# Substitutions in a minibinder against a beta-lactamase domain hydrolase

The target is the beta-lactamase domain of a hydrolase from Acholeplasmataceae, and the binder is a 77-residue miniprotein.

Target sequence: MTIKRFTLGAVQSNCYILHINNKALVIDPGYESDLVLNYLTNHSLDVEIIYITHGHFDHIGGVNQLKTIYPNASVYAPLLDAELMDKDYGIQTIEKVMVDFYIKEADFQVLPFSQKPFRVLYVPGHSKGSTALYAQGILFSGDTLFRGSIGRTDLYLGNFDELIHSIKTSFYTLPEDTIVYPGHGFQTTINQEKKYNPFVRG

Starting binder sequence: QEVDWSDPRVLNRAYNALMDFLLERGKFAEFLARYSADPEKLVRAIRSFYDQVLARGALNRGTFRFVDDDDFRVDLN

Every structure here is a prediction, and every binding outcome is inferred from those models rather than measured.

## The site

The binder sits mostly on target loops. On its first helix, P8, R9, L11, N12 and Y15 cover a hydrophobic patch formed by target F160, P198 and F199. Polar contacts lie alongside: binder R9 and D20 form salt bridges with target D161 and R152, respectively, and binder N16 hydrogen-bonds to target D154.

Further along the chain, binder L23, F28 and A29 meet the stretch at target V11 and Q12. A binder loop passes target R147 and F186, and the third helix rests against target G148 and P198.

Each mutant is made from, and compared with, the working design, meaning the best one so far.

## L23Q

The substitution L23Q is predicted to be damaging. Binder L23, on the first helix, lies against target V11, and with glutamine there the binder has no reliably modelled position. A polar amide is probably a poorer partner than leucine for the valine's hydrocarbon side chain. The starting sequence remains the working design.

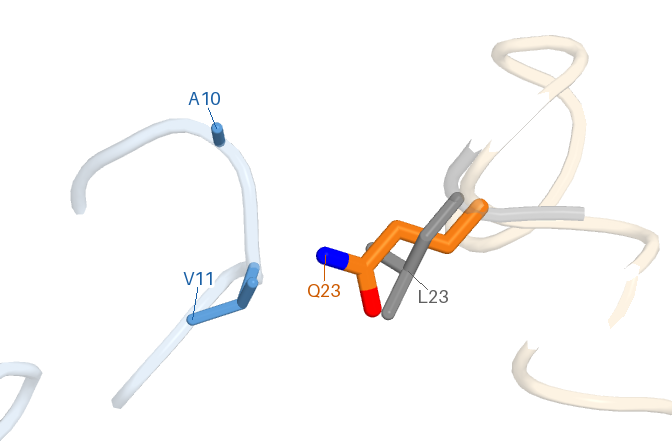
Binder L23Q beside target A10 and V11, with the old side chain in gray, the new one in orange and target residues in blue. Here and below, any dashes link polar atoms that lie close in one sampled model; a bond that most other predictions lack is treated as absent in the text.

## R9Y, N12M and L23Q

With R9Y, N12M and L23Q together, predicted affinity falls sharply. In the working design, binder R9 touches target F160 and pairs with D161, while binder N12 lies against target F160 and F199. Tyrosine cannot form that salt bridge, and methionine replaces a polar amide with a hydrophobic chain.

The drop exceeds that of L23Q alone, suggesting a further cost from one or both added substitutions. The modelled complex is too uncertain to say more, and none of the three is kept.

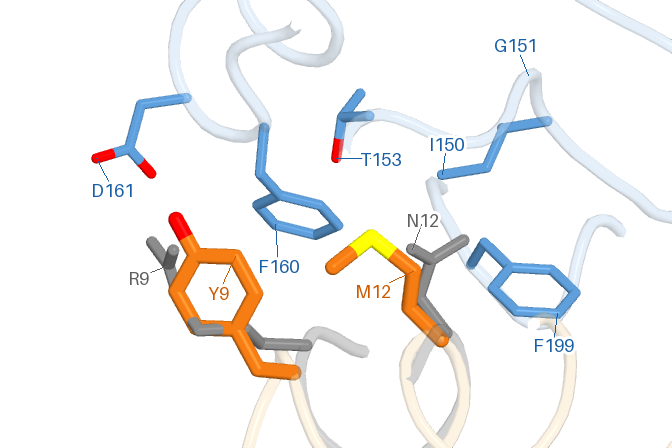
Binder N12M and R9Y overlaid on the earlier pose, near target I150, G151, T153, F160, D161 and F199.

## P8G

P8G is predicted to be advantageous. Proline at this first-helix position rests on target F160 and F199, whereas glycine only grazes them. Meanwhile, binder N12 gains a contact with target I150. Removing the rigid ring may let the helix settle differently against the target, outweighing the lost packing. G8 joins the working design.

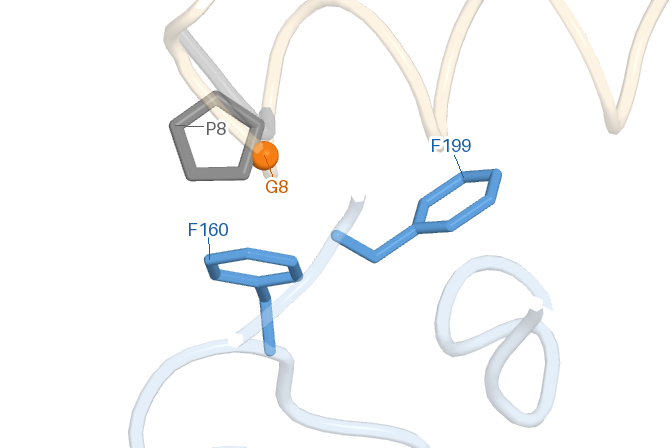
Binder P8G beside target F160 and F199.

## L11V, A29F and S36D

Combining L11V, A29F and S36D is predicted to be severely damaging. Beforehand, binder L11 sits on target P198 and F199, binder A29 touches target Q12, and the binder's loop residue S36 skims target R147 and F186. The mutant yields no dependable arrangement of the two chains.

Valine may be too short to fill leucine's place, but the added ring at 29 or charge at 36 could also contribute. The working design is unchanged.

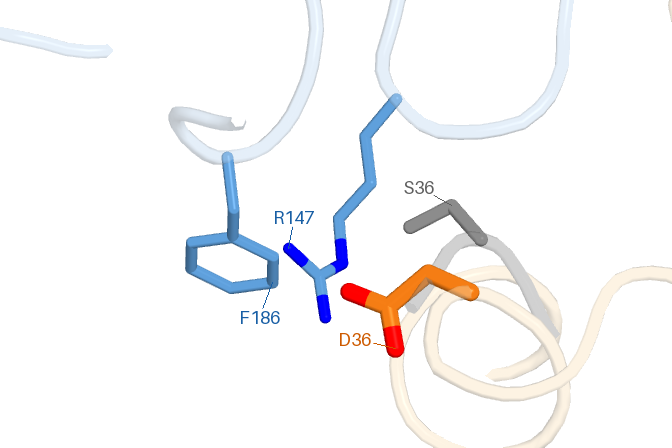
Binder S36D near target R147 and F186.

## N16K

Predicted affinity falls steeply with N16K. Binder N16, on the first helix, lies against target R152 and D154 and hydrogen-bonds to the latter. Lysine is longer and would bring a positive charge near the arginine. Either feature could be unfavorable, though the mutant's placement is too doubtful to inspect. Asparagine stays.

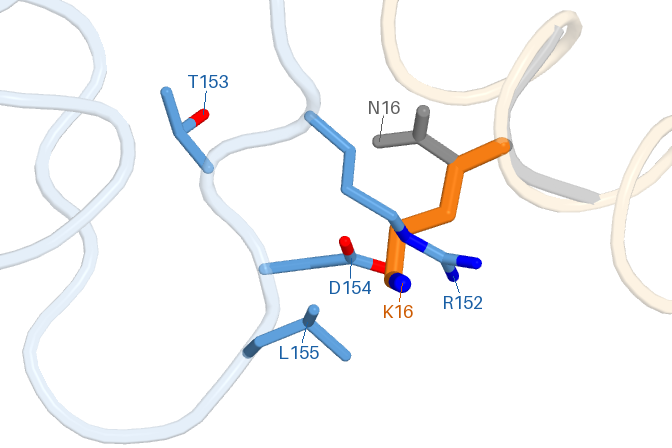
Binder N16K overlaid on the earlier pose, with target R152, T153, D154 and L155.

## N12Q, N16Q and A29L

The mutant carrying N12Q, N16Q and A29L is predicted to be damaging. Binder Q12 keeps target F160 and F199, leaves I150, and adds hydrogen bonds to target T153 and the G151 backbone. Binder Q16 still touches target R152 but loses D154, while binder L29 meets target Q12 as alanine did.

Elsewhere, binder Y15 reaches target S149, and binder L23 and F28 reach target Q12. Binder F28 and P39 lose target V11 and G148, respectively, and the backbone hydrogen bond from binder A37 to target R147 disappears. With so much shifting, no single substitution can be blamed, and the combination is dropped.

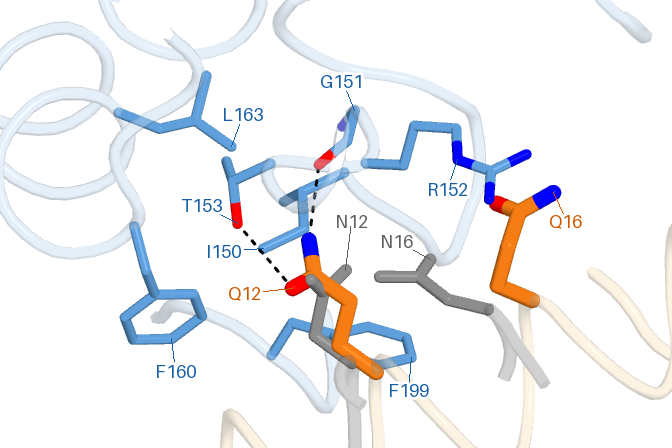
Binder N12Q and N16Q among target I150, G151, R152, T153, F160, L163 and F199.

## L11F

L11F is predicted to be highly damaging. Leucine on the binder's first helix fits against target P198 and F199, and phenylalanine leaves the docking unresolved. Both side chains are hydrophobic, so the likely issue is shape: a broad, rigid ring may not fit where leucine does. L11 is retained.

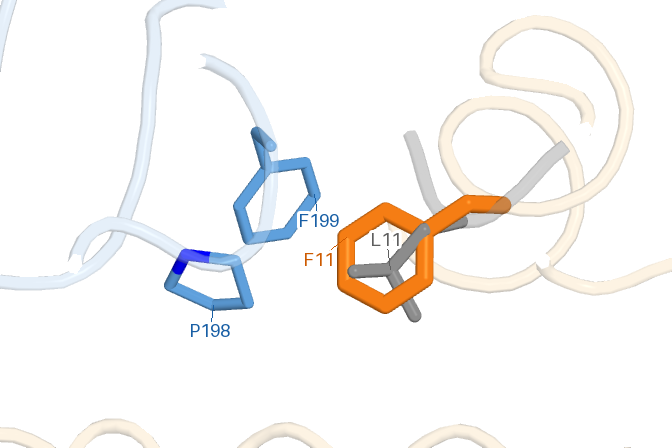
Binder L11F overlaid on the earlier pose, beside target P198 and F199.

## N12Q

With N12Q alone, predicted affinity rises. Binder N12 touches target I150, F160 and F199. Glutamine keeps both phenylalanines, exchanges I150 for target R152, and hydrogen-bonds to target T153 and the backbone of G151.

Its extra methylene plausibly carries the amide far enough to reach the loop while preserving the packing. N12Q enters the working design. The result also suggests that the earlier loss with N12Q, N16Q and A29L involves one or both of the other substitutions.

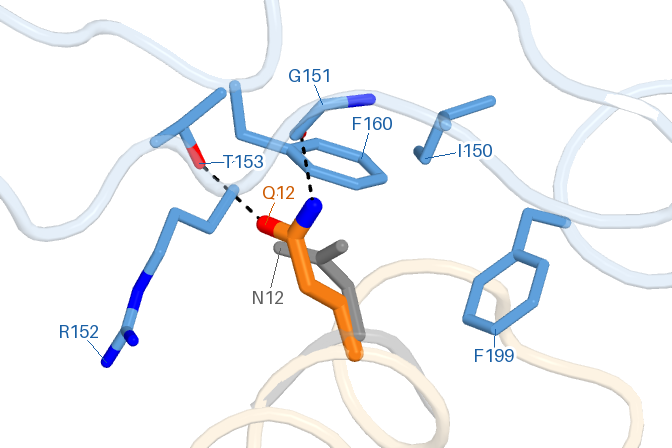
Binder N12Q with target I150, G151, R152, T153, F160 and F199.

## N16D

N16D makes predicted affinity fall sharply, and no trustworthy complex emerges. Aspartate is about the size of binder N16, which contacts target R152 and D154, but it is negatively charged and lacks the amide's hydrogen-bond donor. Repulsion from D154 may outweigh any attraction to R152. The substitution is discarded.

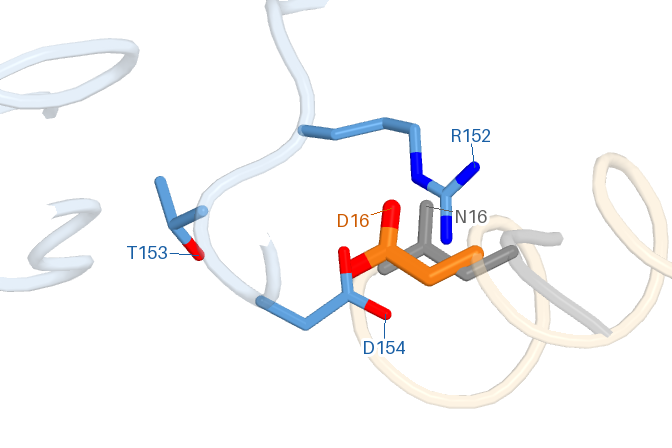
Binder N16D beside target R152, T153 and D154.

## N16E

N16E is predicted to be strongly damaging. In place of the asparagine contacting target R152 and D154, glutamate brings both extra length and a negative charge, and its own contacts cannot be assigned reliably. Since lysine and aspartate also fare badly, this spot seems to disfavor either charge. The working design keeps N16.

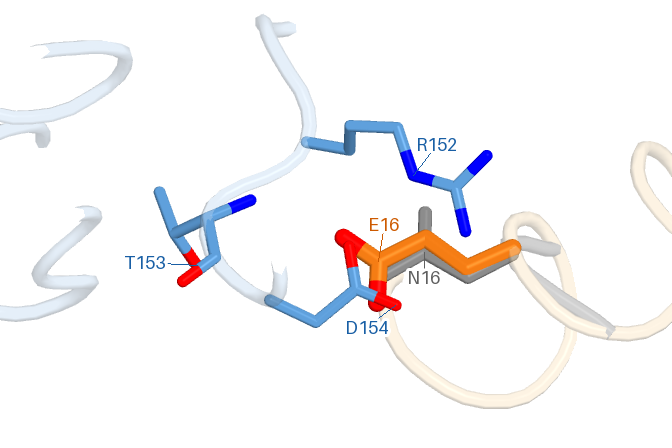
Binder N16E overlaid on the earlier pose, near target R152, T153 and D154.

## L11F in the N12Q background

When L11F is made in the design that now carries N12Q, predicted affinity again falls steeply. Leucine's packing against target P198 and F199 gives way to an uncertain binding mode. The neighboring glutamine evidently does not compensate for the ring, and leucine stays.

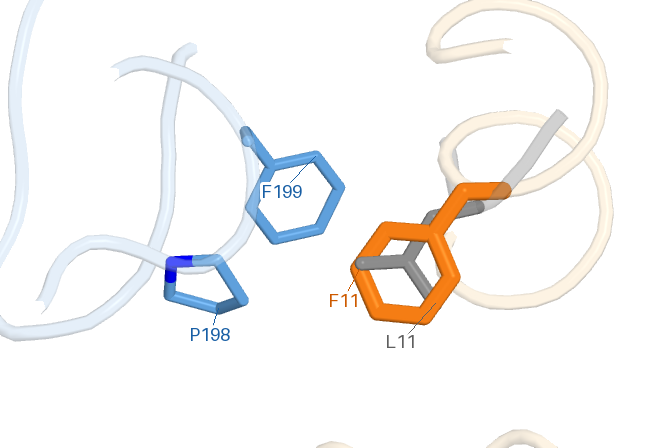
Binder L11F with target P198 and F199.

## R9K, L11Q and V43A

Together, R9K, L11Q and V43A are predicted to be severely damaging. The original binder residues contact target F160 and D161 (R9), P198 and F199 (L11), and P198 (V43). Lysine preserves the charge at 9, but glutamine makes 11 polar and alanine shrinks 43.

Poorer hydrophobic cover for target P198 is a plausible cause, although the mutant cannot be placed with confidence and the three effects cannot be separated. None is carried forward.

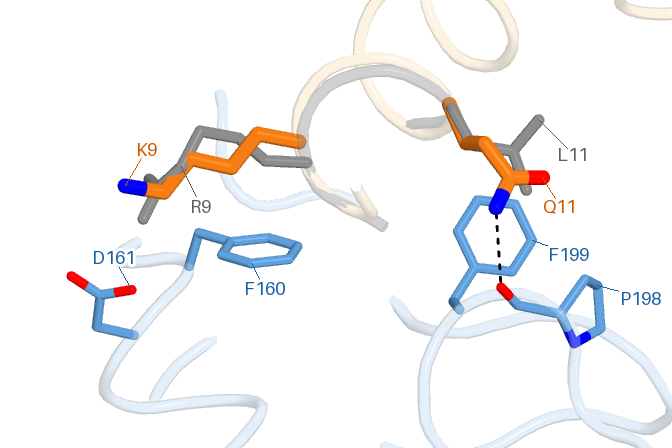
Binder L11Q and R9K near target F160, D161, P198 and F199.

## V43I

Predicted affinity falls with V43I. Isoleucine on the binder's third helix touches target P198 just as valine does, but nearby binder P39 loses its contact with that proline. The extra carbon may nudge the helix away from its previous fit. Valine is kept.

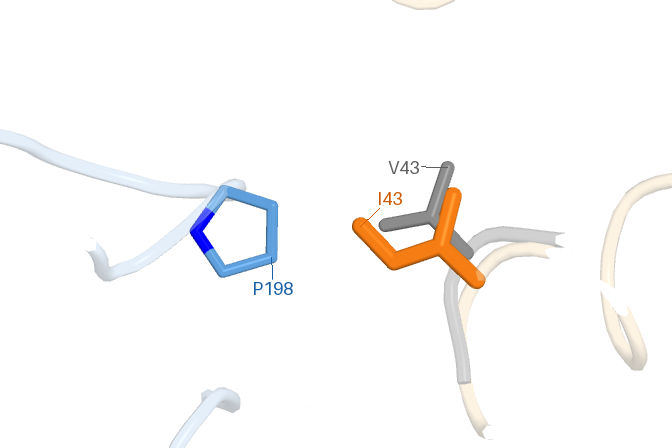
Binder V43I beside target P198.

## A29Y, A33R and L59R

The combination of A29Y, A33R and L59R is predicted to be advantageous. On the second helix, binder A29 touches only target Q12. Tyrosine keeps that contact, extends to target T7 and F186, and hydrogen-bonds to target R5. Binder R33 also lies against target F186, where alanine had no consistent partner. Binder position 59, in a loop, makes no lasting target contact before or after.

Elsewhere, binder S36 gains a hydrogen bond to target R147, and binder P39 and L42 reach target Y196 and G148, respectively. Binder F28 loses target V11, and binder N16 loses both its packing and its hydrogen bond with target D154.

Broader coverage around target F186 could explain the gain, but no substitution is tested alone. All three enter the working design.

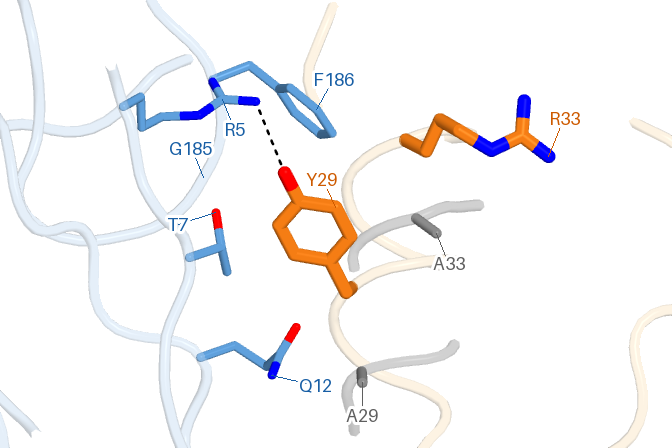
Binder A29Y and A33R with target R5, T7, Q12, G185 and F186.

## N16S

With N16S, predicted affinity falls a long way. Binder N16 now rests on target R152 alone, and the smaller serine scarcely reaches R152 or D154. The hydrogen bonds from binder Y29 to target R5 and from binder S36 to target R147 also vanish, as does the contact between binder L42 and target G148.

The working design already lacks the D154 hydrogen bond, so asparagine's value probably includes its size and fit against R152. N16 stays.

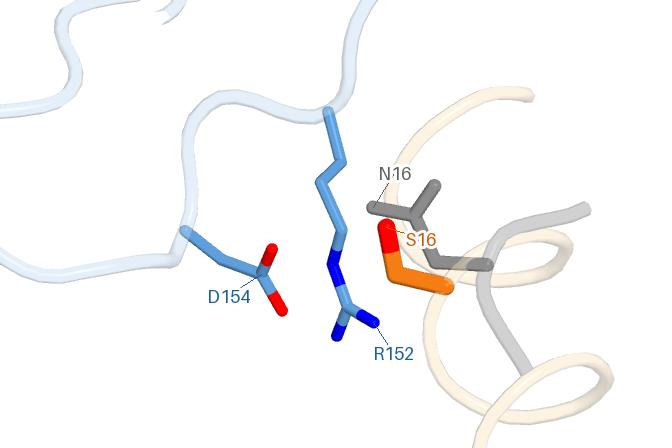
Binder N16S beside target R152 and D154.

## The resulting design

The best design carries P8G, N12Q, A29Y, A33R and L59R. Its predicted affinity is far above that of the starting binder, and its interface is modelled with confidence.

Final binder sequence: QEVDWSDGRVLQRAYNALMDFLLERGKFYEFLRRYSADPEKLVRAIRSFYDQVLARGARNRGTFRFVDDDDFRVDLN

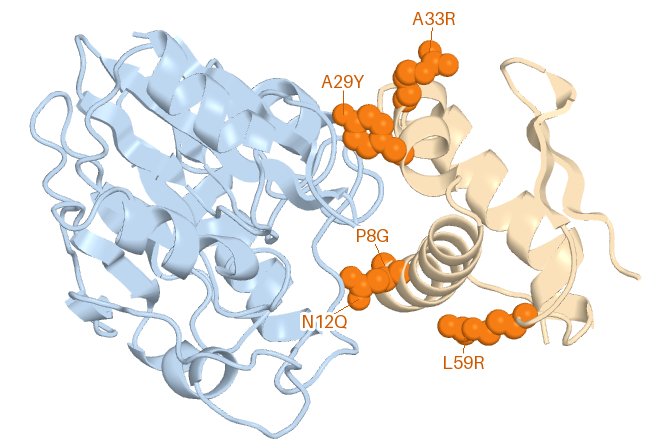
The whole final complex, with the target in pale blue, the binder in pale orange and side chains that differ from the start as orange spheres.

## What this target wants from a binder

The predictions favor closely fitted packing over target F160, P198 and F199, with leucine at binder position 11, valine at 43 and Y15 alongside. Glycine is preferred to proline at 8. At binder position 12, glutamine combines packing with hydrogen bonds to target G151 and T153. Position 16 favors asparagine's compact, neutral amide against target R152, while binder R9 and D20 retain their salt bridges.

On the second helix, the models favor tyrosine at 29 and arginine at 33 reaching target F186, although these are supported only as a set with L59R.

The predictions argue against a charged residue or serine at binder position 16, phenylalanine at 11, isoleucine at 43 and glutamine at 23. Glutamine at 16, valine or glutamine at 11, and alanine at 43 are also suspect, but appear only in combinations.